# Designing an antibody Fv against a Bacteroidota Rieske domain-containing protein

The target is a Rieske domain-containing protein from Bacteroidota, possibly one domain of it: MGSKKYAWHKVAVGAAELQWTPGEIAEVEVDGKKICVARWQDQWFGFAHSCPHAGAPMTDAYVSGGCQVVCPVHHLKFNLKNGGRDVNGEGYTLRTYPVEVREDGIYVGMEEAGKGFFSKWF

The starting Fv, numbered sequentially along each chain: VH: QVQLVQSGGEVKKPGASVKVSCKASGYTFDYYLISWVRQAPGQGLEWMGWINPEHGVTNYEQKFQGRVTMTTDTSTGTAYMELRSLTSDDTAVYYCARLDLFKIDKKYAYGMAVWGQGTTVTVSS VL: DIQLTQSPDSLAVSLGERATINCKSSQSFLDSDEQKRQLAWYQQKPGQPPKLLIYWASTRASGVPDRFSGSGSGTDFTLTISSLQAEDVAVYYCQQNNIDEMTFGGGTKVDIK

The two are predicted to dock like this:
């Protein structure tokens, strides 16, 4: 299992604070970057604002059966349980972000490449 | 004010490579594709490809496949286009353009709404 | 591959008269309604980058005067300038905005007669 370090950002106090679209997607902001969040059977998933195919706004996507999000423009489907891989094998991957629901709020993890280890030595 | 500012003109010999930069400002760089378009003297516009900055996904026009590399540096908001194995046929003005996605009611349409000023690349012996 | 053929290559039109530019696609955009209308028009004046005029075949971009209009579907598209003005002297390009392949037409030069 690859070990990745995350910088965790609080994006909301709770689900009611978020503005959910008709497609059951909410948009949050981390350091000026838009991140989409969705829920499936009490699990939370974060994913990129833009579709990896052609940049469609994933805020306008919708959650469908099997824990998938569907791109609004070209209708590609991405499985949120397996890291955002498209379900038809066309080779696209929607970048995902871990989401944690903690006692004091909802957090999105942003990957920290190399900073934690090397910063410690300088 | 949304802006794309390109690197300065270059003169190259046949067989060399050129790398043109395109610095974006006034918007969130990751949200939009960057398209590259060139125009030889007295000729029309020729699409070369685009890059999706958030994912690093590229799509190159068949003519340039194997000779072009498009990259981005999201920390600086800069797009790059490198064209290798230059010939005199590559003499052109090279443009970067932001590819906007317009929402029309419940439909979507693409358009290159913001353009860089162009970078002249001259290939001569 | 989709090719776009513009006609005419050039035209001269008297001030205040109508200019009509045609763009014909080698293939129909039949896969979806969005793809049928993924056609854009650009204006380019000498020494300047192109400027987006029309997207979705018929929707004017912000700031584009009412005299510019686009129409068509399938394989046949038209840009019309209803009353040509001196500032409209330029080369006009159609473009297919199918995201998998973006193709420009060859251009139509518009001059004042």
């Amino acid at each position: 299992m690859g070990s990745k370090k995350y910088a965790w950002h609080k994006v909301a106090v709770g689900a009611a604070e978020l503005q959910w679209t008709p497609g059951e997607i909410a948009e949050v902001e981390v350091d000026g970057k838009k991140i989409c969040v969705a829920r499936w059977q009490d699990q939370w998933f974060g994913f990129a604002h833009s579709c990896p195919h052609a940049g469609a706004p994933m805020t306008d996507a919708y959650v469908s059966g099997g824990c998938q999000v569907v791109c609004p423009v070209h209708h590609l489907k991405f499985n949120l349980k397996n890291g955002g891989r498209d379900v038809n094998g066309e080779g696209y991957t929607l970048r995902t972000y871990p989401v944690e629901v903690r006692e004091d709020g909802i957090y999105v993890g942003m990957e920290e490449a190399g900073k934690g280890f090397f910063s410690k030595w300088f | 004010q949304v802006q794309l500012v390109q690197s300065g003109g270059e003169v190259k010999k046949p067989g060399a490579s050129v790398k043109v930069s395109c610095k974006a400002s006034g918007y969130t760089f990751d949200y939009y594709l960057i398209s590259w378009v060139r125009q030889a003297p007295g000729q029309g516009l020729e699409w070369m490809g685009w890059i999706n900055p958030e994912h690093g996904v590229t799509n190159y026009e068949q003519k340039f496949q194997g000779r072009v590399t498009m990259t981005t540096d999201t920390s600086t908001g800069t797009a790059y286009m490198e064209l290798r194995s230059l010939t005199s046929d590559d003499t052109a003005v090279y443009y970067c353009a932001r590819l906007d996605l317009f929402k029309i009611d419940k439909k979507y349409a693409y358009g290159m709404a913001v353009w860089g000023q162009g970078t002249t690349v001259t290939v001569s012996s | 591959d989709i090719q776009l053929t513009q006609s005419p290559d050039s035209l001269a039109v008297s001030l205040g008269e109508r200019a009509t530019i045609n763009c014909k696609s080698s293939q129909s955009f039949l896969d979806s309604d969005e793809q049928k209308r993924q056609l854009a028009w650009y204006q380019q004046k000498p020494g300047q980058p192109p400027k987006l005029l029309i997207y979705w075949a018929s929707t004017r971009a912000s700031g584009v005067p009412d005299r510019f209009s686009g129409s068509g579907s399938g394989t046949d598209f038209t840009l019309t300038i209803s009353s040509l003005q001196a500032e409209d002297v330029a080369v006009y390009y159609c473009q297919q905005n199918n995201i998998d392949e973006m193709t420009f037409g060859g251009g139509t030069k518009v001059d004042i007669k």

All structures and binding effects described here are computed, not measured.

## The CDR3 loops and VH position 33

The first design applies VH Y108->N/VL D100->S to the starting Fv, our initial template. VH Y108 hydrogen-bonds to target D60 and lies against D60, P72 and V73, while VL D100 hydrogen-bonds to target H53. With these mutations, the binder is predicted to bind much less readily. No reliable pose emerges. Asparagine probably cannot match tyrosine's reach and broad surface, though the VL mutation may also contribute.

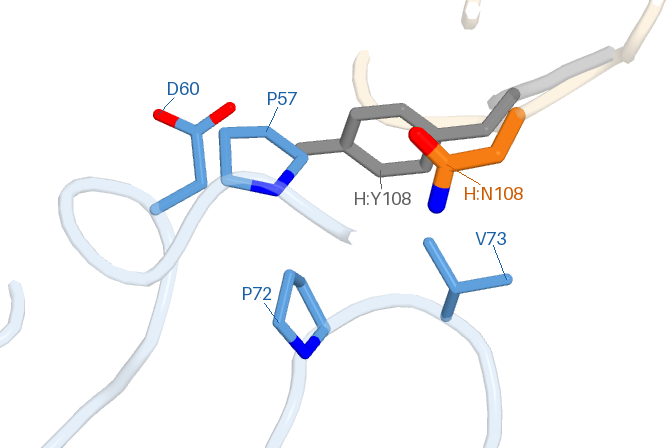
VH Y108->N, laid onto the template's pose near target D60, P72 and V73, with the old side chain gray, the new one orange and target residues blue. In every panel, a dashed line is a polar contact in that particular model; the text follows the consensus of the predictions, so the two can differ.

Next comes VH L33->N/VL M102->G. VH L33 rests on target A54, and VL M102 has no steady target contact. This binder should bind more avidly, so it becomes the template. VH N33 hydrogen-bonds to the backbone of target H53, and VH W50 and N52 gain packing against target H53 and P52, although two backbone hydrogen bonds elsewhere disappear. A small amide plausibly suits exposed backbone better than leucine does. VL G102 makes no steady contact, but an indirect contribution remains possible.

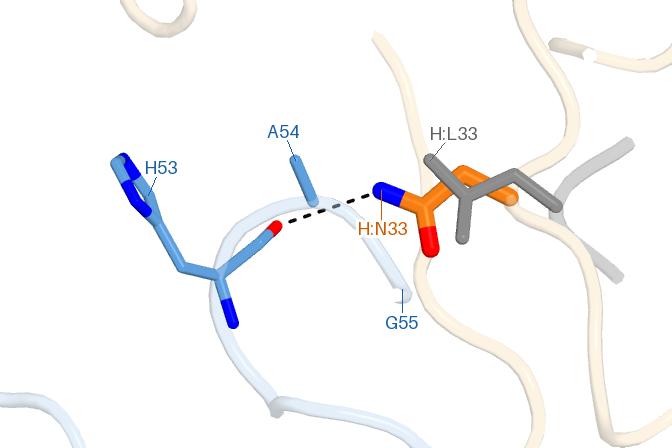
VH L33->N beside target H53, A54 and G55.

VH Y108->L/VH Y110->F alters two tyrosines. The first bonds to target D60 and covers P72 and V73, and the second touches target A54, V73 and H74. Following these mutations, predicted binding is far weaker, with no dependable pose. Both replacements are hydrophobic and lack a hydroxyl, suggesting that nonpolar surface alone is not enough here.

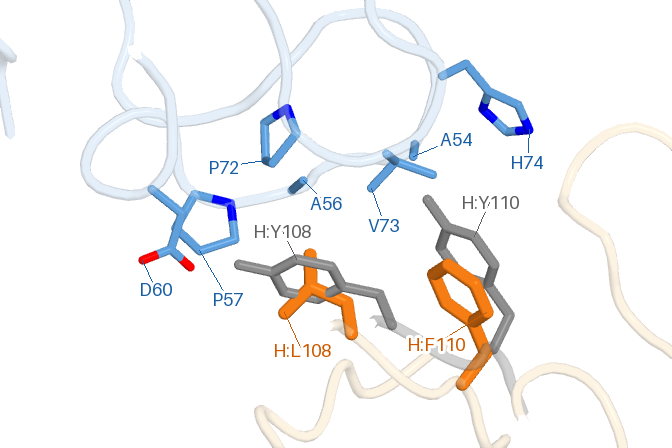
VH Y108->L/VH Y110->F near target A54, D60, P72, V73 and H74.

## CDR-H1, CDR-H2 and the loop around target P52

In VH N33->S/VH E54->H, the asparagine bonded to target H53 changes along with a glutamate that touches target A48 and hydrogen-bonds to S50 and R95. The variant's computed affinity is much lower than the template's. Its pose is uncertain. Serine may be too short to reach the backbone, and histidine may be a poor substitute for a carboxylate that accepts several hydrogen bonds.

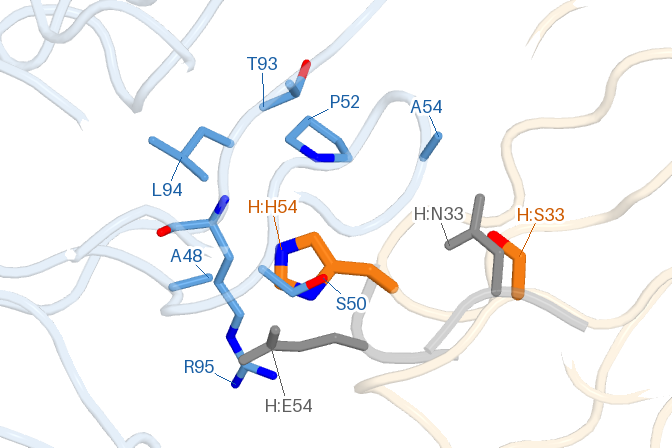
VH N33->S/VH E54->H near target S50, P52, A54 and R95.

The next pair is VH Y31->N/VL D100->F. VH Y31 bonds to the backbone of target K34 and packs against K34 and H49, while VL D100 now only grazes target H53 and Y92. Given this pair, the model expects diminished binding. VH N31 merely brushes target K34 and S50, and VH E54 loses its bonds to S50. VL F100 does settle against target H53, apparently without making up for those losses.

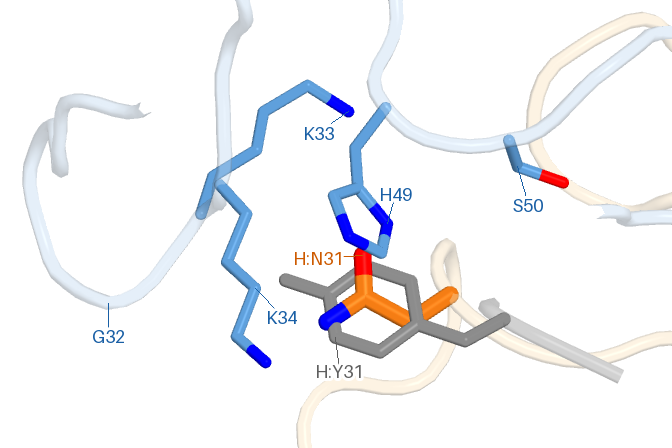
VH Y31->N near target K34, H49 and S50.

VH N33->T/VH L101->K replaces the partner of target H53 and a leucine resting on target A56. Against the target, this form is predicted to perform far worse than the template. It cannot be placed with confidence. Threonine's short, branched side chain may miss the backbone bond, and lysine brings charge to a nonpolar contact.

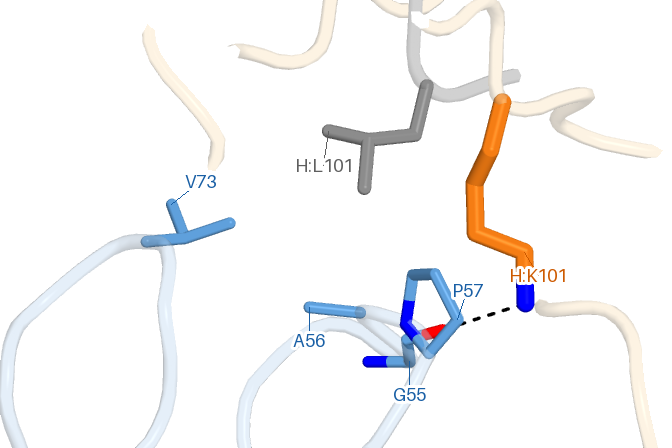
VH L101->K near target A56, P57 and V73.

VH D30->T/VH N33->M changes an aspartate salt-bridged to target K33, together with the same asparagine. The binder is expected to bind much less readily. VH T30 scarcely reaches target K33, and VH M33 lies on target A54 and G55 without the H53 bond. VH W50 and N52 also lose their packing against target H53 and P52. Trading two polar interactions for nonpolar contact seems costly.

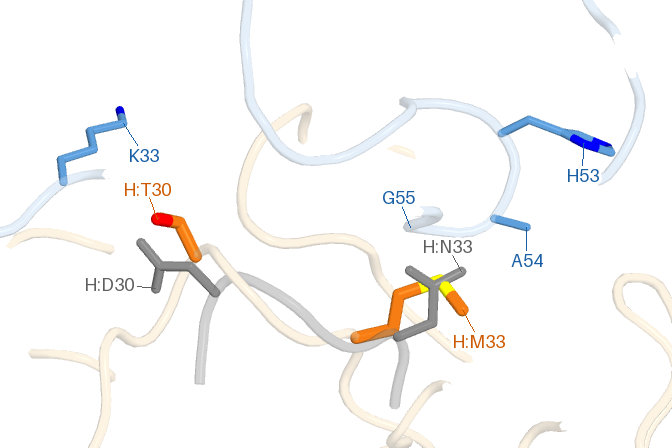
VH D30->T/VH N33->M near target K33, H53, A54 and G55.

Consider VH N52->M/VL Q35->E. VH N52 bonds to the backbone of target C51 and touches P52, whereas VL Q35 only skims target V73, H74 and H75. This binder should bind far less avidly than the template. VH M52 spreads over target P52, H53 and A54 but loses the C51 bond, and VL E35 has no steady contact. VH E54 and H55 also lose their bonds to target R95. The longer methionine may unsettle the close fit of CDR-H2.

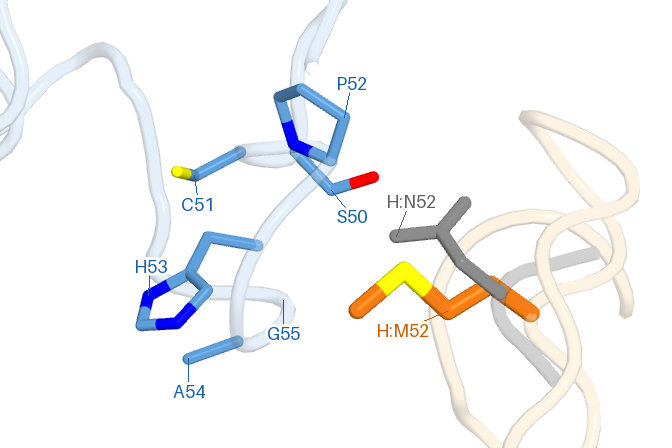
VH N52->M beside target C51, P52, H53 and A54.

In VH V57->T/VL D33->T, the valine sits against target Y92, and the aspartate has no lasting target contact. After these mutations, the binder is predicted to bind more tightly and becomes the template. VH T57 keeps the Y92 contact and adds a hydrogen bond to the backbone of target P52, while VL T33 makes no steady contact. Threonine offers a hydroxyl on roughly valine's shape, the likeliest explanation, although the two mutations are not tested apart.

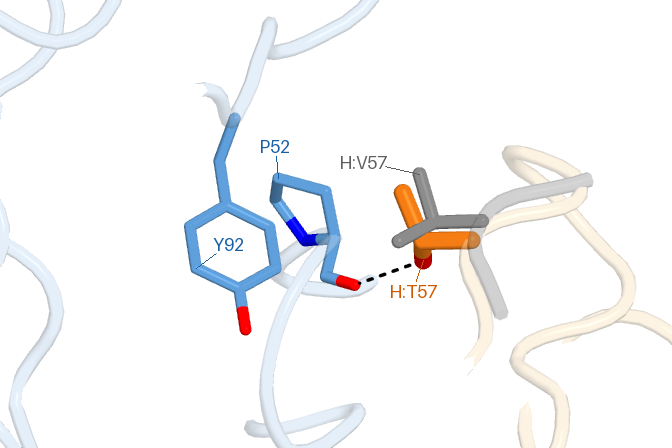
VH V57->T beside target P52 and Y92.

VH E54->R/VH T57->S changes that threonine and the glutamate, which now forms a salt bridge with target K33 alongside its A48, S50 and R95 contacts. Modelled affinity is much lower than the template's, and no convincing pose is found. Arginine would put positive charge beside the target's lysine. Serine keeps a hydroxyl but gives up a methyl group that may help packing.

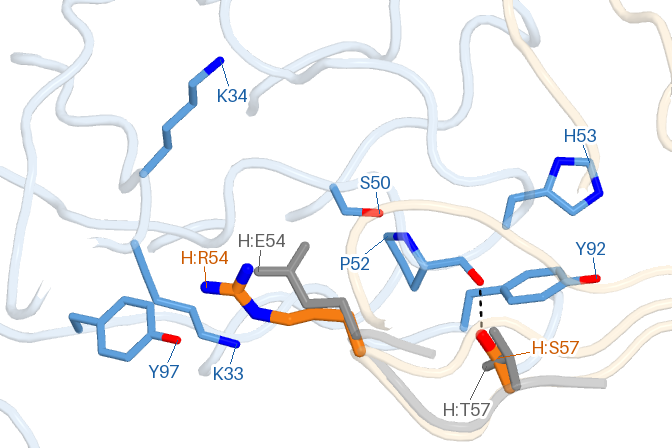
VH E54->R/VH T57->S near target K33, S50, P52 and Y92.

## The edges of CDR-H3 and CDR-L3

VH A109->S/VL E101->P changes two residues with no steady target contact. Here the model expects improved binding, and this design becomes the template. Neither new residue makes steady contact either. However, VH W50 gains a bond to the backbone of target H53 and packing on A54, and VH N52 gains a bond to target S50. VH T57 loses contact with target Y92, VL I99 with A54, and VL D100 its bond to H53. Proline may restrain CDR-L3, but the contacts do not establish a cause.

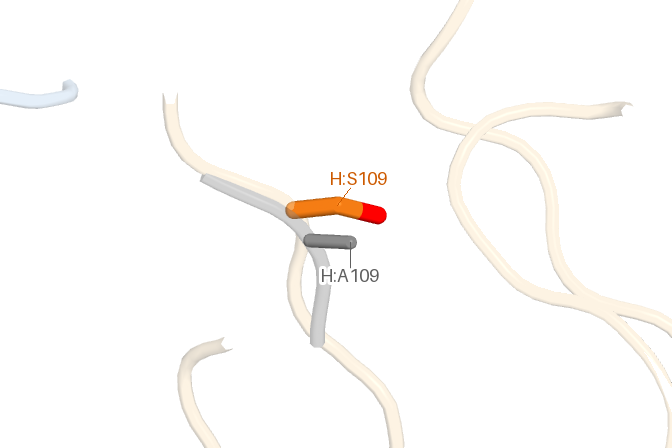
VH A109->S, with no target residue close enough to be drawn.

VH I104->V/VL N97->G also involves residues without steady target contacts. This form is predicted to perform on a par with the template, which is retained. The new residues likewise stay clear of the target, and an added bond from VH Y110 to target H74 brings no evident benefit.

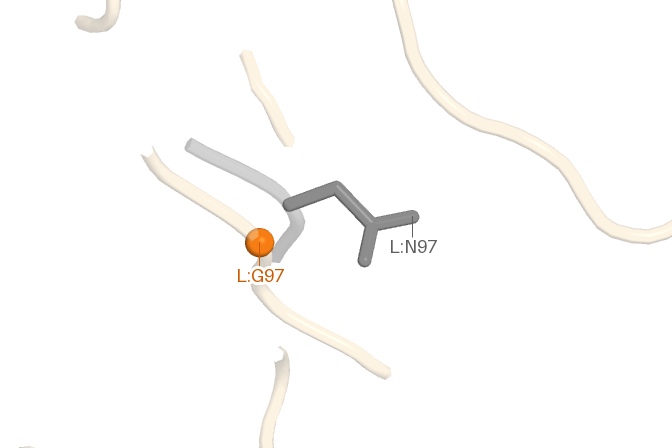
VL N97->G, with no target residue close enough to be drawn.

## The VH contacts along target H49 to G55

VH T57->W/VL I99->S replaces the threonine that bonds to and packs against target P52, plus an isoleucine now lacking steady contact. The binder is predicted to bind much less readily. VH W57 covers target P52, G91 and Y92 but loses the backbone bond, and VL S99 has no steady contact. The large ring seemingly cannot replace a well-placed hydroxyl.

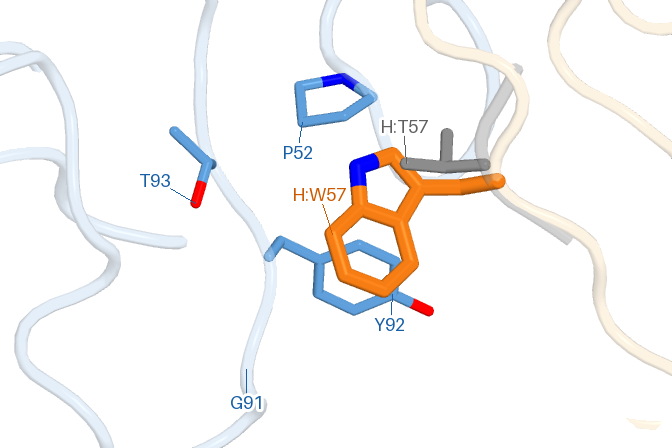
VH T57->W beside target P52, G91 and Y92.

VH Y31->N/VH H55->D changes the tyrosine lying on target K34 and H49, and a histidine that packs against target P52, L94 and R95 while bonding to the R95 backbone. This binder should bind far less avidly, and its pose is unresolved. Although aspartate might seem a good match for arginine, the histidine's ring probably supplies packing that it cannot. The missing tyrosine may add to the loss.

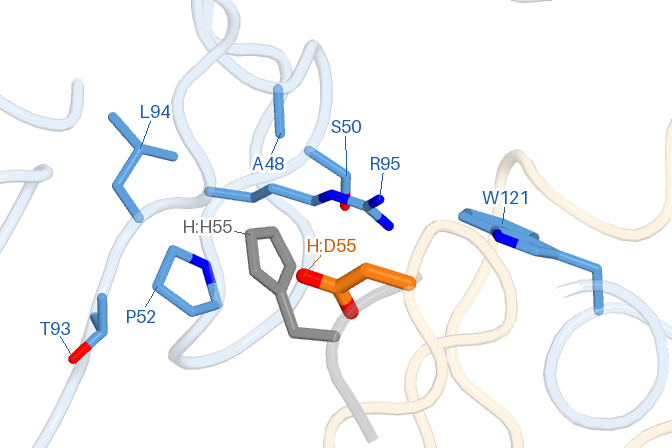
VH H55->D near target P52, L94 and R95.

VH Y31->M/VH N33->Q revisits that tyrosine and the asparagine, which bonds to target H53 and touches A54. Following these mutations, binding is predicted to be much looser. VH M31 preserves the packing but not the bond to target K34. VH Q33 bonds to the backbone of target G55 instead of H53, and VH W50 also loses its H53 bond. One extra methylene appears to put the amide out of register.

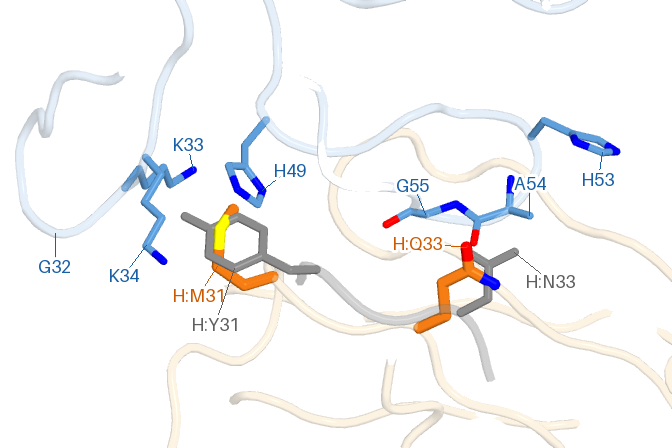
VH Y31->M/VH N33->Q near target K34, H49, H53 and G55.

VH N33->F/VL E34->D pairs that same asparagine with a glutamate that just reaches target H75. Computed affinity is far below the template's. VH F33 packs on target H53, A54 and G55 without a hydrogen bond, VH W50 loses its hold on H53, and VL D34 has no steady contact. The ring probably crowds its neighbors.

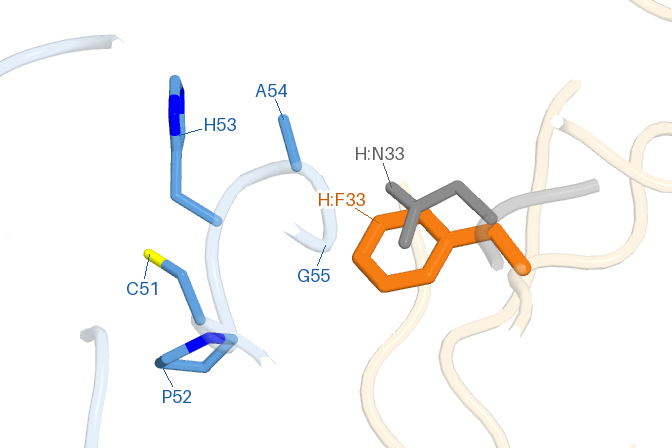
VH N33->F beside target H53, A54 and G55.

## The interface as a whole

The best design carries VH L33->N/VH V57->T/VH A109->S/VL D33->T/VL E101->P/VL M102->G. It is predicted to bind far better than the starting Fv, with moderate confidence in its interface.

Its sequence is: VH: QVQLVQSGGEVKKPGASVKVSCKASGYTFDYYNISWVRQAPGQGLEWMGWINPEHGTTNYEQKFQGRVTMTTDTSTGTAYMELRSLTSDDTAVYYCARLDLFKIDKKYSYGMAVWGQGTTVTVSS VL: DIQLTQSPDSLAVSLGERATINCKSSQSFLDSTEQKRQLAWYQQKPGQPPKLLIYWASTRASGVPDRFSGSGSGTDFTLTISSLQAEDVAVYYCQQNNIDPGTFGGGTKVDIK

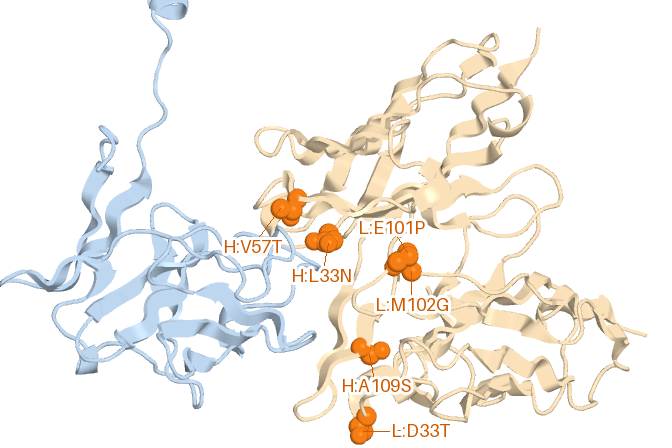
The final complex, with the target pale blue, the binder pale orange and side chains that differ from the start as orange spheres.

The predictions favor a VH-led interface that hydrogen-bonds to the target backbone from H49 to A54. Small polar side chains suit this job: asparagine at VH 33 and 52 and threonine at VH 57, supported by W50. VH E54 supplies an acid for target K33 and S50, while the rings of VH Y31 and H55 cover target K34 and H49, and P52, L94 and R95, respectively. In CDR-H3, the favored arrangement has K103 and Y108 engaging target D60, with L101, Y108 and Y110 covering the patch around target V73.

Because mutations come in pairs, individual preferences remain inferences. Still, the predictions argue against bulk at VH 33, 52 or 57, even near substitutes for VH N33, positive charge at VH 54 or 101, and removing the contacting rings. They favor keeping these contacts intact and exploring the residues around them.